Mutating a minibinder against a Pseudoalteromonas glyoxalase

The surface covered by the binder was mostly a stretch of the target's beta strands, bordered by loops and a short piece of helix. The target was a glyoxalase from Pseudoalteromonas, possibly a single domain of the protein, and the binder was a helical miniprotein of 63 residues.

The target sequence: MYLFKDYKKIDHLAIAVTDLDAAIKYHQDVLGFELDSIRETKGKLTSMRSAVMASEEFSVVLLVSNSEGSQIERYIEQYGTGVQHVAFQVEGIENVYEELQKKGMEFSTEILCSAGLKQVFSKRDANTGMMYEFIERDGNFSFEDSNINRLFEQLESGESY

The starting binder: NKLSLSAFGIYFGIHAIMLLEAESDEEMDDIIDQLVDMAKEFGEEFAQEVREVMEDLKEEKKQ

Here is the predicted structure of the unmutated complex.
């Protein structure tokens, strides 16, 4: 019932663009963001470029397709350039997930756990084009580190000696 | 230059969304390979964990 108090802040926005270099320059020179990272991901079928533009409290991720048929290109074809998803940083993501389901939100995933993060994704709404991500960033969810540590412990005890 | 774990979480989410909206098994496998290659910056064991999570997500989507 008190989901409003569980939302801490916007963690990041992802914006689909057609000219990545211009978007980076605008976010740096005009909006004052700092370029945290830029990556090109190339697959056999599709490729894209992405840039994480950081501020003190949140990030803007800029996405451009470098190929035909990518998810980014399909998004732009259907909705135009714009915010492809928004991520809310939450505390108590299990409660948030359960309460939103009770209120009728449909999710594409169960809660995903990796790298000290928990993330869950709504279905994309056909009317608005919006997909919502909920993300919890916290050291007490280092169970992924614990899983890695358990693997190391097994290797040390069994295969190393 | 170097990718932080915090930024990797953002790229993980982007690739998860791309996988959820992929239109074929081949596209899904391509997306997984792309993210796993990025994850290798943090070591092969981390990349293997990322692959397992993404493969599980692929199977959940197909249900």
């Amino acid at each position: 019932m008190y989901l409003f108090k569980d939302y801490k802040k916007i963690d990041h926005l992802a914006i689909a663009v057609t000219d990545l270099d211009a978007a980076i320059k605008y976010h740096q020179d005009v909006l004052g963001f700092e370029l945290d990272s830029i990556r090109e991901t190339k697959g056999k079928l599709t490729s894209m470029r992405s840039a994480v533009m950081a501020s003190e409290e949140f990030s803007v991720v800029l996405l451009v397709s470098n190929s035909e048929g990518s998810q980014i290109e399909r998004y732009i074809e259907q909705y135009g350039t714009g915010v492809q998803h928004v991520a809310f940083q939450v505390e108590g993501i299990e409660n948030v997930y359960e309460e939103l389901q009770k209120k009728g939100m449909e999710f594409s995933t169960e809660i995903l756990c990796s790298a000290g993060l928990k993330q869950v994704f709504s279905k994309r709404d056909a009317n608005t084009g919006m997909m919502y991500e909920f993300i919890e960033r916290d050291g007490n969810f280092s169970f992924e580190d614990s899983n890695i540590n358990r693997l190391f412990e097994q290797l040390e005890s069994g295969e190393s000696y | 230059n170097k990718l932080s774990l915090s930024a990797f979480g953002i790229y993980f989410g982007i690739h998860a969304i791309m996988l959820l909206e992929a239109e074929s098994d081949e596209e899904m496998d391509d997306i997984i390979d792309q993210l796993v290659d990025m994850a290798k910056e943090f070591g092969e064991e981390f990349a293997q964990e990322v692959r397992e999570v993404m493969e599980d997500l692929k199977e959940e989507k197909k249900q």

The binder's first helix lay across the strands, its second reached the target loop from Gly43 to Thr46, and its third passed near the target's Thr109 and Leu112. Every structure and every effect on binding was computed, and none was measured. In each round, a script mutated the working design, meaning the best design up to that point.

1. We began with F12Y, in the first helix, where the binder's Phe12 rested against the target's Leu112. Once it was introduced, the predicted interaction weakened sharply, and the starting binder remained the working design. Tyr12 lay against Ser114 instead of Leu112. The added hydroxyl may have displaced the ring, giving up a hydrophobic contact without earning a hydrogen bond.

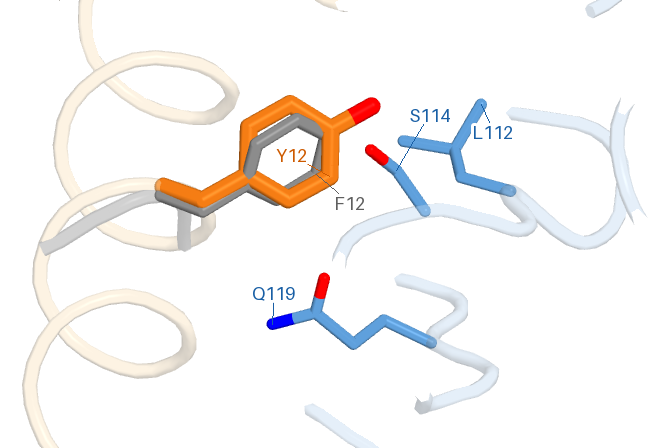
Close-up of F12Y with target residues Leu112, Ser114 and Gln119; in the close-ups, the old side chain is gray, the new one orange and the target's residues blue. Only one of the repeated predictions is pictured each time, with dashes for its possible hydrogen bonds; some don't hold up in repeat predictions, and the text doesn't count them.

2. Next came A16G/I17L/E21I, all in the first helix. Ala16 touched the target's Phe121, Ile17 sat against His85, Phe121 and Met131, and Glu21 made hydrogen bonds to Gln71 and Arg74 and a salt bridge to Arg124. The predicted effect on affinity was severely detrimental. The binder shifted, Gly16 left Phe121, Leu17 lost His85, and Ile21 kept only a contact with Gln71. Poorer packing, lost charge pairing and glycine's low helix propensity could each have contributed.

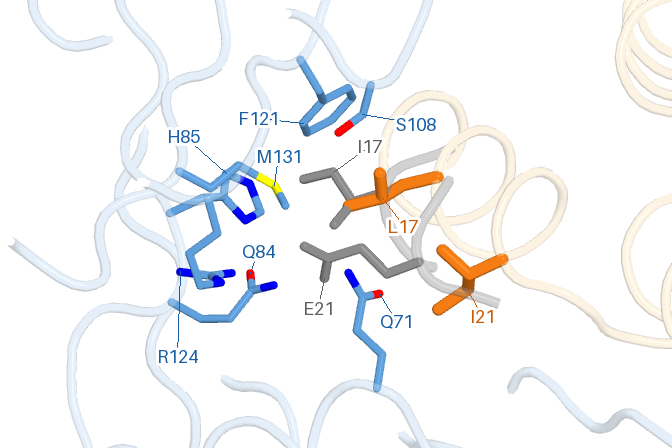
Close-up of I17L/E21I, with target residues including Gln71, His85, Phe121, Arg124 and Met131.

3. F42Y altered a second-helix residue with no consistent contact with the target. Swapped into the working design, it did not appreciably alter predicted binding and was not adopted. Tyr42 reached the target's Phe152, but that contact apparently added little.

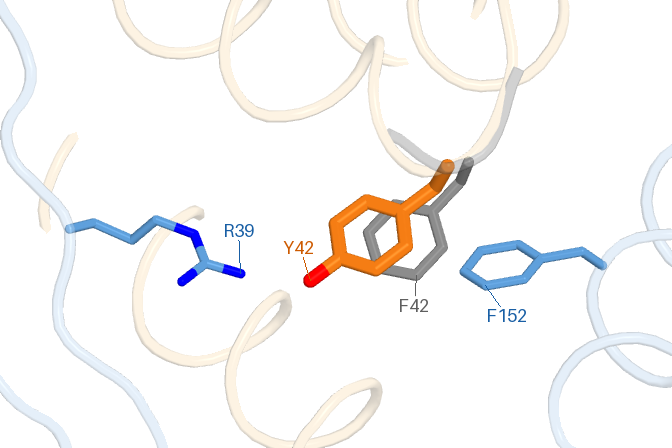
Close-up of F42Y with the target's Arg39 and Phe152.

4. E26F replaced a second-helix glutamate that only grazed the target's Leu45. The variant's modelled grip loosened. Phe26 did settle against Lys44 and Leu45, so its own contacts did not explain the loss. One possibility was that an acid suited the neighborhood of the target's Lys44 better than a partly exposed ring.

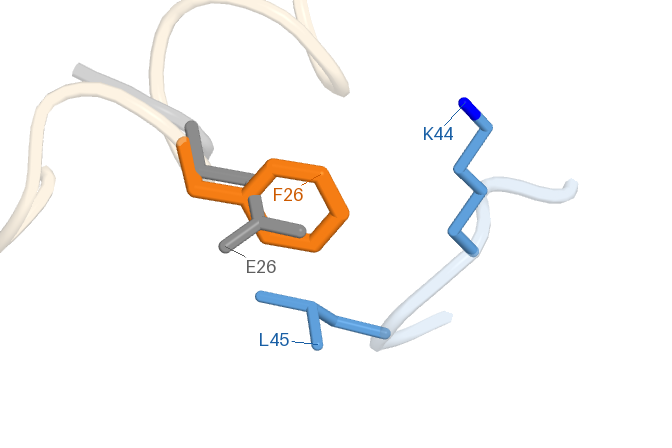
Close-up of F26 replacing glutamate in E26F, with the target's Lys44 and Leu45.

5. In the third helix, F46M changed a residue lying against the target's Ala115. This variant was predicted to bind about as well, and we kept the working design. Met46 preserved the contact, suggesting that another sizable hydrophobic side chain could do the ring's job.

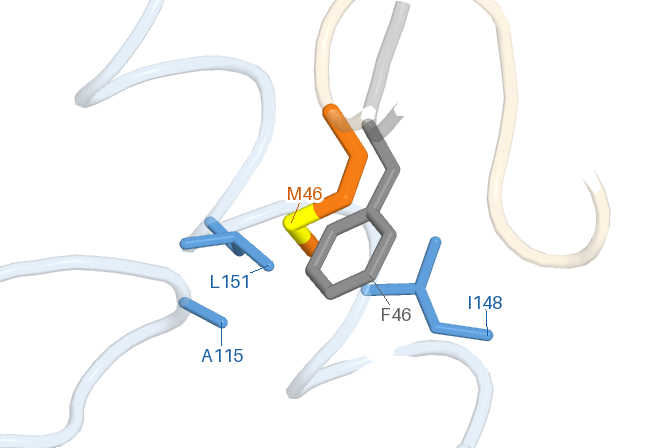
Close-up of F46M with the target's Ala115, Ile148 and Leu151.

6. S6Q/E27D/E41A involved the first two helices. Ser6 hydrogen-bonded to the target's Arg137, while Glu27 and Glu41 formed salt bridges with Arg74 and Arg39, respectively. The binder bearing these mutations underperformed the working design in the predictions. Gln6 retained only the backbone hydrogen bond, the shorter Asp27 no longer paired with Arg74, and Ala41 lost touch with the target. Weaker pairing with the arginines was a likely cause, though no single mutation could be blamed.

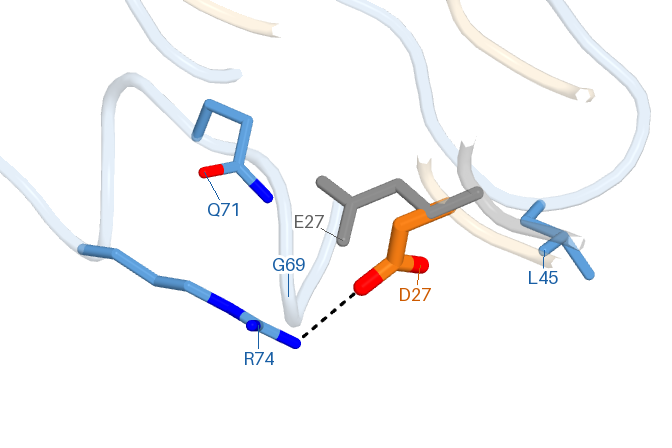
Close-up of E27D with the target's Leu45, Gly69, Gln71 and Arg74.

7. D30H took us to the second helix, where Asp30 nestled against the target's Gly43, Lys44 and Leu45 and hydrogen-bonded to the backbone of Lys44, Leu45 and Thr46. With histidine in place, the computed interaction weakened. His30 touched only Lys44, and the binder moved on the surface. A small carboxylate can gather a loop's backbone NH groups around itself, which a bulkier, mostly neutral ring probably could not do.

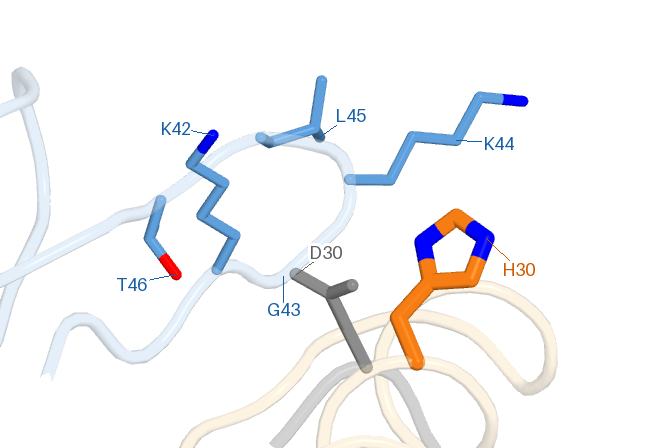
Close-up of D30H with the target loop from Lys42 to Thr46.

8. E21K reversed the charge of the first-helix glutamate that paired with the target's Arg124 and bonded to Gln71 and Arg74. The expected effect on affinity was detrimental. Lys21 made none of those bonds and put a positive charge beside Arg124, so an attraction had presumably become a repulsion.

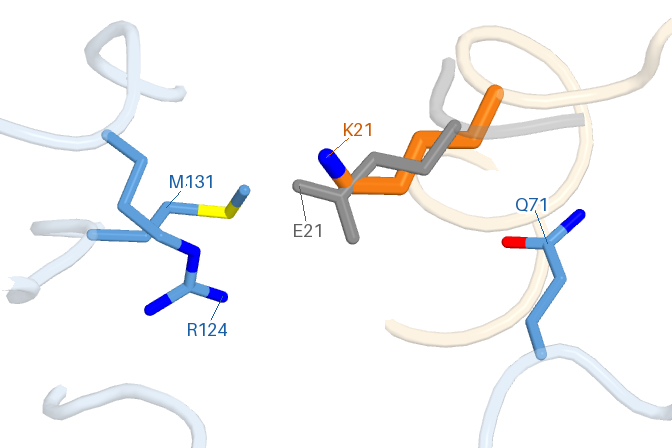
Close-up of E21K with the target's Gln71, Arg124 and Met131.

9. H15S shortened a first-helix residue that merely brushed the target's Thr41. Placed in the working design, it impaired predicted binding. Ser15 made no lasting contact, and the binder's Glu21 and Gln34 each lost some of theirs. The histidine may have supported its neighbors, but its faint contact with the target was not enough to explain the result.

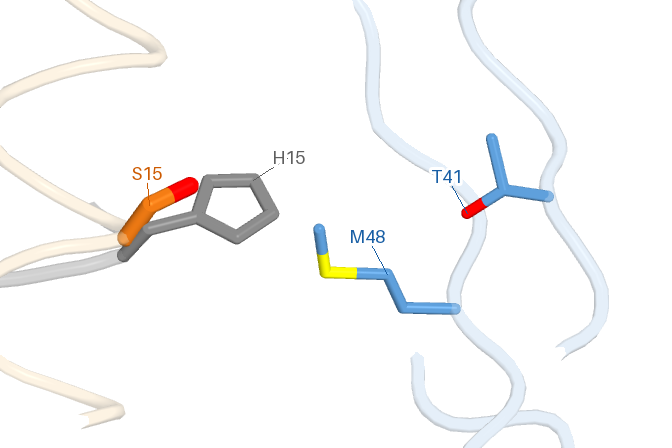
Close-up of H15S with the target's Thr41 and Met48.

10. Then came A22W/E45I/L57I. Ala22, in the loop after the first helix, skimmed the target's Arg74; in the third helix, Glu45 skimmed Leu155 and Leu57 leaned on Thr109 and Leu112. The predicted grip loosened drastically. The variant could not be placed reliably on the target, leaving no contacts to interpret. A bulky tryptophan in a turn, or beta-branched residues in a helix, might have disturbed the fold.

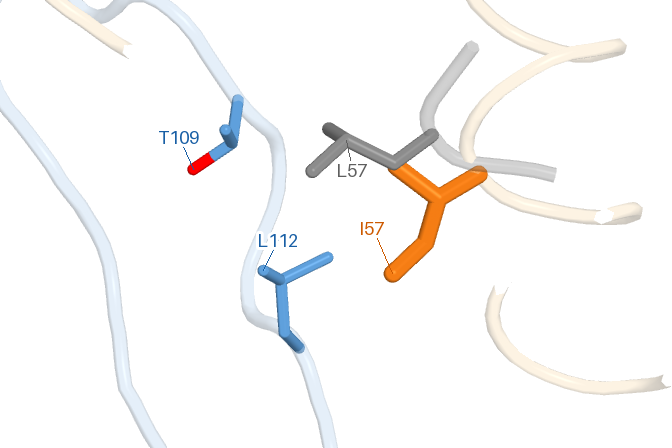
Close-up of L57I with the target's Thr109 and Leu112, the variant laid onto the earlier design's pose.

11. E21D kept the charge of Glu21, the partner of the target's Arg124, but removed a methylene. The variant was predicted to bind worse. Asp21 touched Gln71 and formed no salt bridge. Isoleucine, lysine and aspartate had now all lost that bridge, suggesting that the position needed both negative charge and reach.

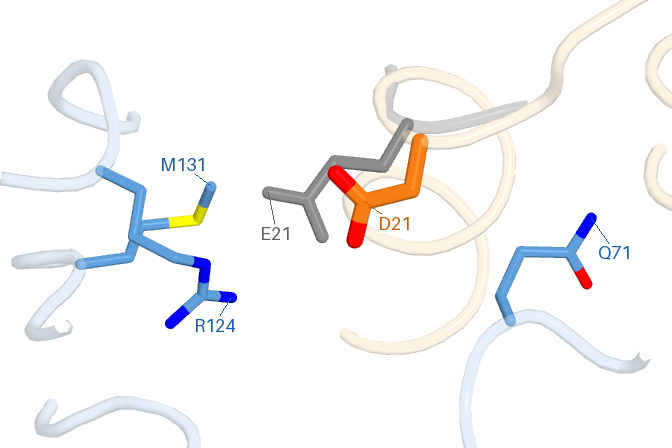
Close-up of E21D with the target's Gln71, Arg124 and Met131.

12. M38D put an acid in the second helix, where Met38 lay along the target's Arg39. The binder bearing it fell short of the working design in the calculations. Asp38 did form a salt bridge with Arg39, but the binder slid, and its Ile14 lost the target's Val61 and Leu63 while Ala16 lost Phe121. The new charge pair seemed not to repay the lost hydrophobic packing.

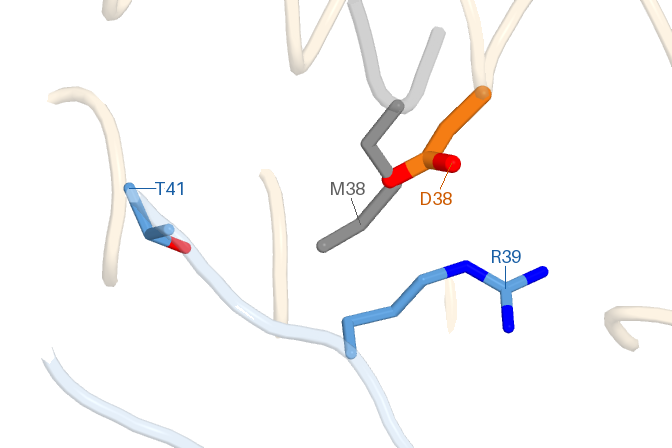
Close-up of M38D with the target's Arg39 and Thr41.

13. N1I changed the binder's first residue, whose backbone hydrogen-bonded to the target's Arg39. Once isoleucine was introduced, the modelled interaction weakened. The backbone bond survived, and although the distant Glu21 lost some contacts, nothing local accounted for the outcome.

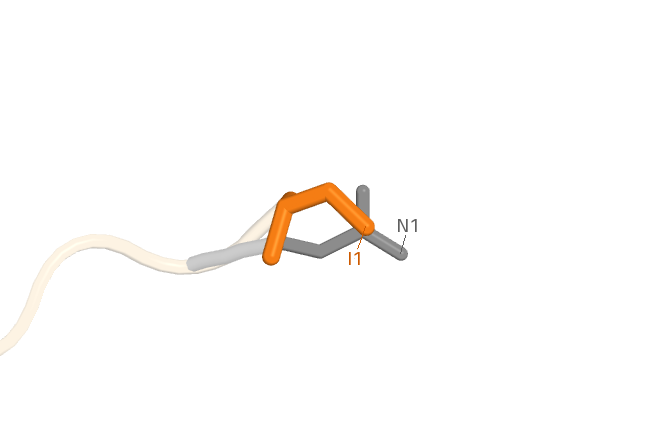
Close-up of N1I, with no target residue near enough to be drawn.

14. K2D/G9T/Y11F combined a mutation in the opening loop with two in the first helix. Lys2 hardly met the target's Arg39, the backbone of Gly9 bonded to Gln119, and Tyr11 lay against Arg39 and Val52 while hydrogen-bonding to Ser37. The predicted effect on affinity was unfavorable. Asp2 remained marginal, Thr9 traded the Gln119 bond for contact with Leu117, and Phe11 kept its packing and added Ser50 but could not bond to Ser37. Either missing hydrogen bond might have mattered.

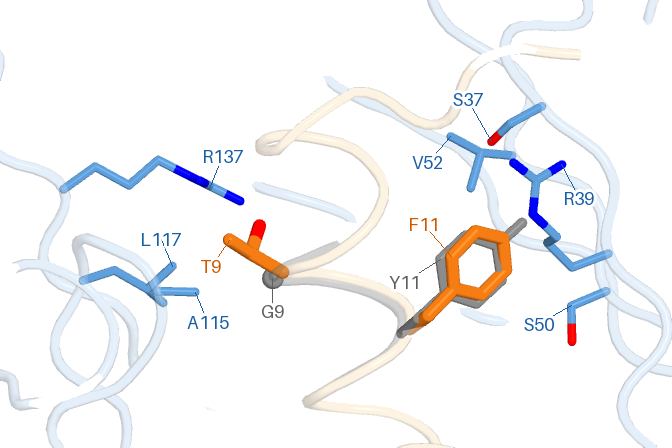
Close-up of Y11F/G9T, with target residues including Ser37, Arg39, Ser50, Val52 and Leu117.

15. Y11L removed both the ring and the hydroxyl with which Tyr11 engaged the target's Ser37, Arg39 and Val52. Swapped into the working design, it reduced predicted binding. Leu11 retained only Val52. Together with the previous round, this suggested that the partly polar patch suited an aromatic side chain able to hydrogen-bond.

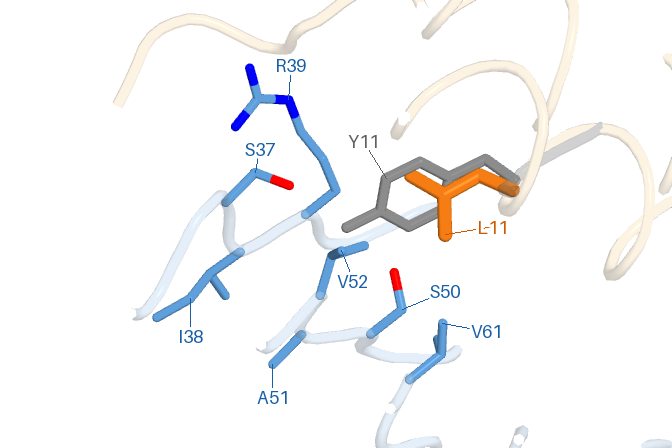
Close-up of Y11L, with target residues including Ser37, Arg39, Ser50 and Val52.

16. F12R/F42Y/E49D placed a mutation in each helix. Phe12 rested on the target's Leu112, while neither Phe42 nor Glu49 made a consistent contact. The computed grip tightened, and this variant became the working design. Arg12 lay along Leu112 and Leu117, hydrogen-bonded to their backbones, and also bonded to Ser114 and Gln119. Tyr42 and Asp49 stayed clear of the target. Unlike tyrosine, arginine offered a flexible stem tipped with several hydrogen-bond donors, making it the likeliest contributor, although it was never tested alone.

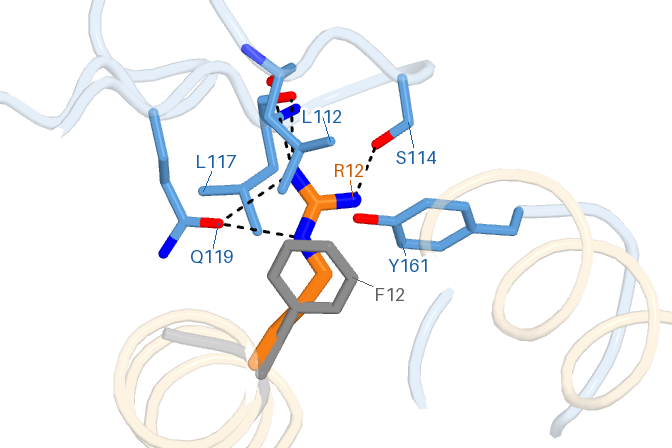
Close-up of F12R, with target residues including Leu112, Ser114, Leu117 and Gln119.

17. A7E lengthened a first-helix residue that touched the target's Val52. The variant was predicted to bind better and was carried forward. Glu7 kept Val52 and added a hydrogen bond to Ser37 and a salt bridge to Arg39. These gains apparently outweighed the nearby negative charge of the target's Asp36 and some lost packing against Val61.

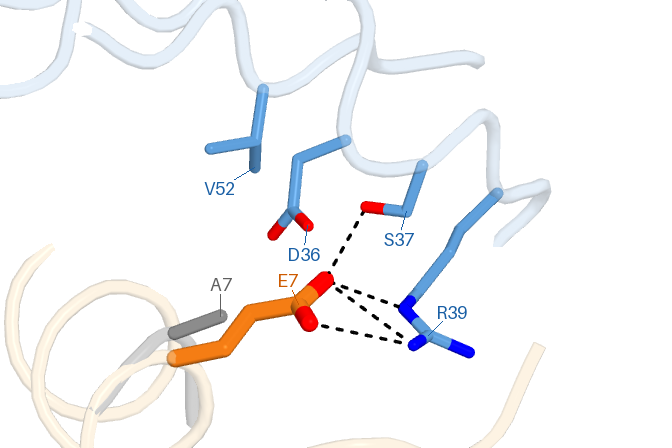
Close-up of A7E with the target's Asp36, Ser37, Arg39 and Val52.

18. D30E extended the aspartate that held the backbone of the target's Lys44, Leu45 and Thr46. The binder bearing it was predicted to underperform the working design, so Asp30 stayed. Glu30 still bonded to the backbone of Lys44 and Leu45, but met Thr46 through its side chain instead, and the binder's Glu7 lost its salt bridge to Arg39. As with histidine, a larger residue seemed to fit this loop less well.

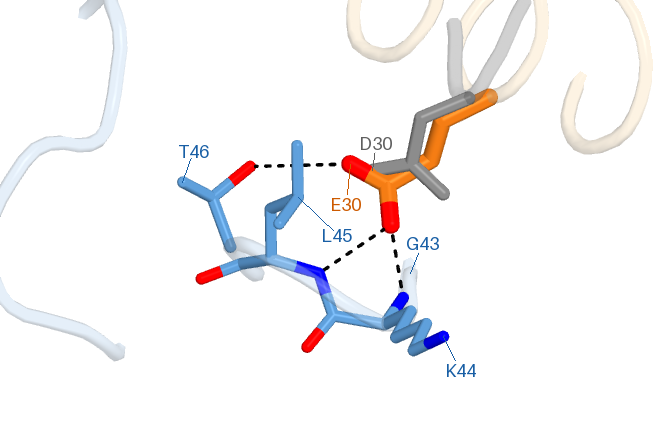
Close-up of D30E with the target's Gly43, Lys44, Leu45 and Thr46.

19. Y42F restored the original residue in the second helix, where Tyr42 had no consistent target contact. Once it was introduced, the predicted interaction strengthened, and the mutation was kept. Phe42 made no such contact either, but the binder's Leu5 moved from the target's Leu151 to Asn140, and its Phe46 met Phe141. The effect was probably indirect and dependent on context, since the opposite swap had been neutral in round 3.

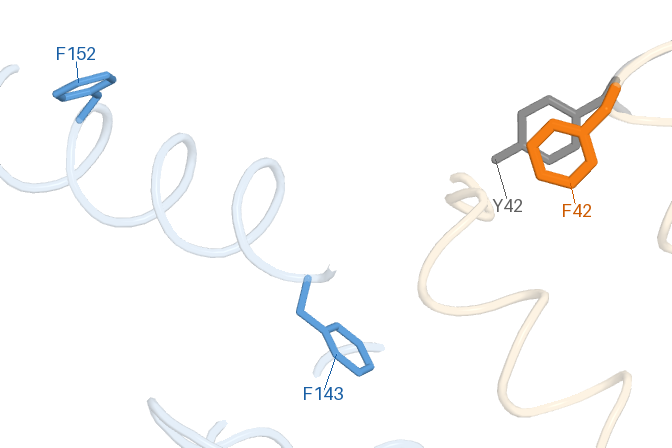
Close-up of Y42F with the target's Phe143 and Phe152.

That last variant was the best overall. It differed from the start by A7E/F12R/E49D, had a confidently modelled interface, and was predicted to bind far better.

The final sequence: NKLSLSEFGIYRGIHAIMLLEAESDEEMDDIIDQLVDMAKEFGEEFAQDVREVMEDLKEEKKQ

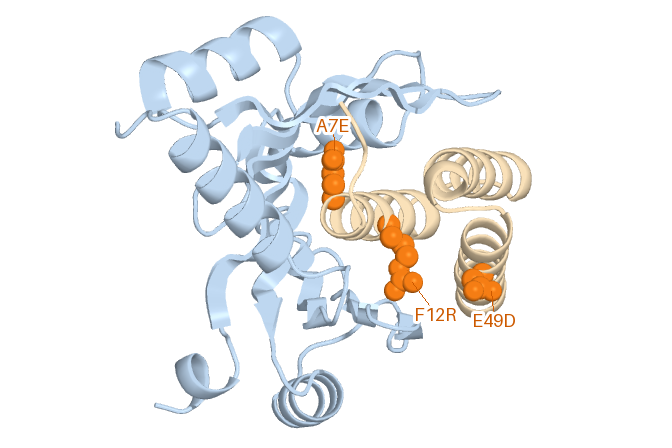
The final complex, with the target in pale blue, the binder in pale orange and the side chains that differ from the start as orange spheres.

So what did this target want? The predictions favored a first helix with a nonpolar center: Ile10, Ile14, Ala16, Ile17, Met18 and Leu20 covered a surface including the target's Met48, Val61, Leu63, Phe121 and Met131, though none was mutated alone. Around that center, they favored polar side chains of the right length. These were glutamate at binder position 7 for the target's Ser37 and Arg39, tyrosine at 11 for the patch around Ser50 and Val52, and glutamate at 21 for Arg124. Aspartate at 30 suited the backbone of the Lys44 to Thr46 loop. With less direct evidence, they also favored arginine at 12 for the region from Leu112 to Gln119, and glutamate at 27 for Arg74.

The predictions argued against tyrosine at 12, a shorter or positive residue at 21, and a larger one at 30. They also discouraged trading hydrophobic packing for a salt bridge, as at 38, or assuming that lightly engaged positions such as 1, 15 and 26 were free to change.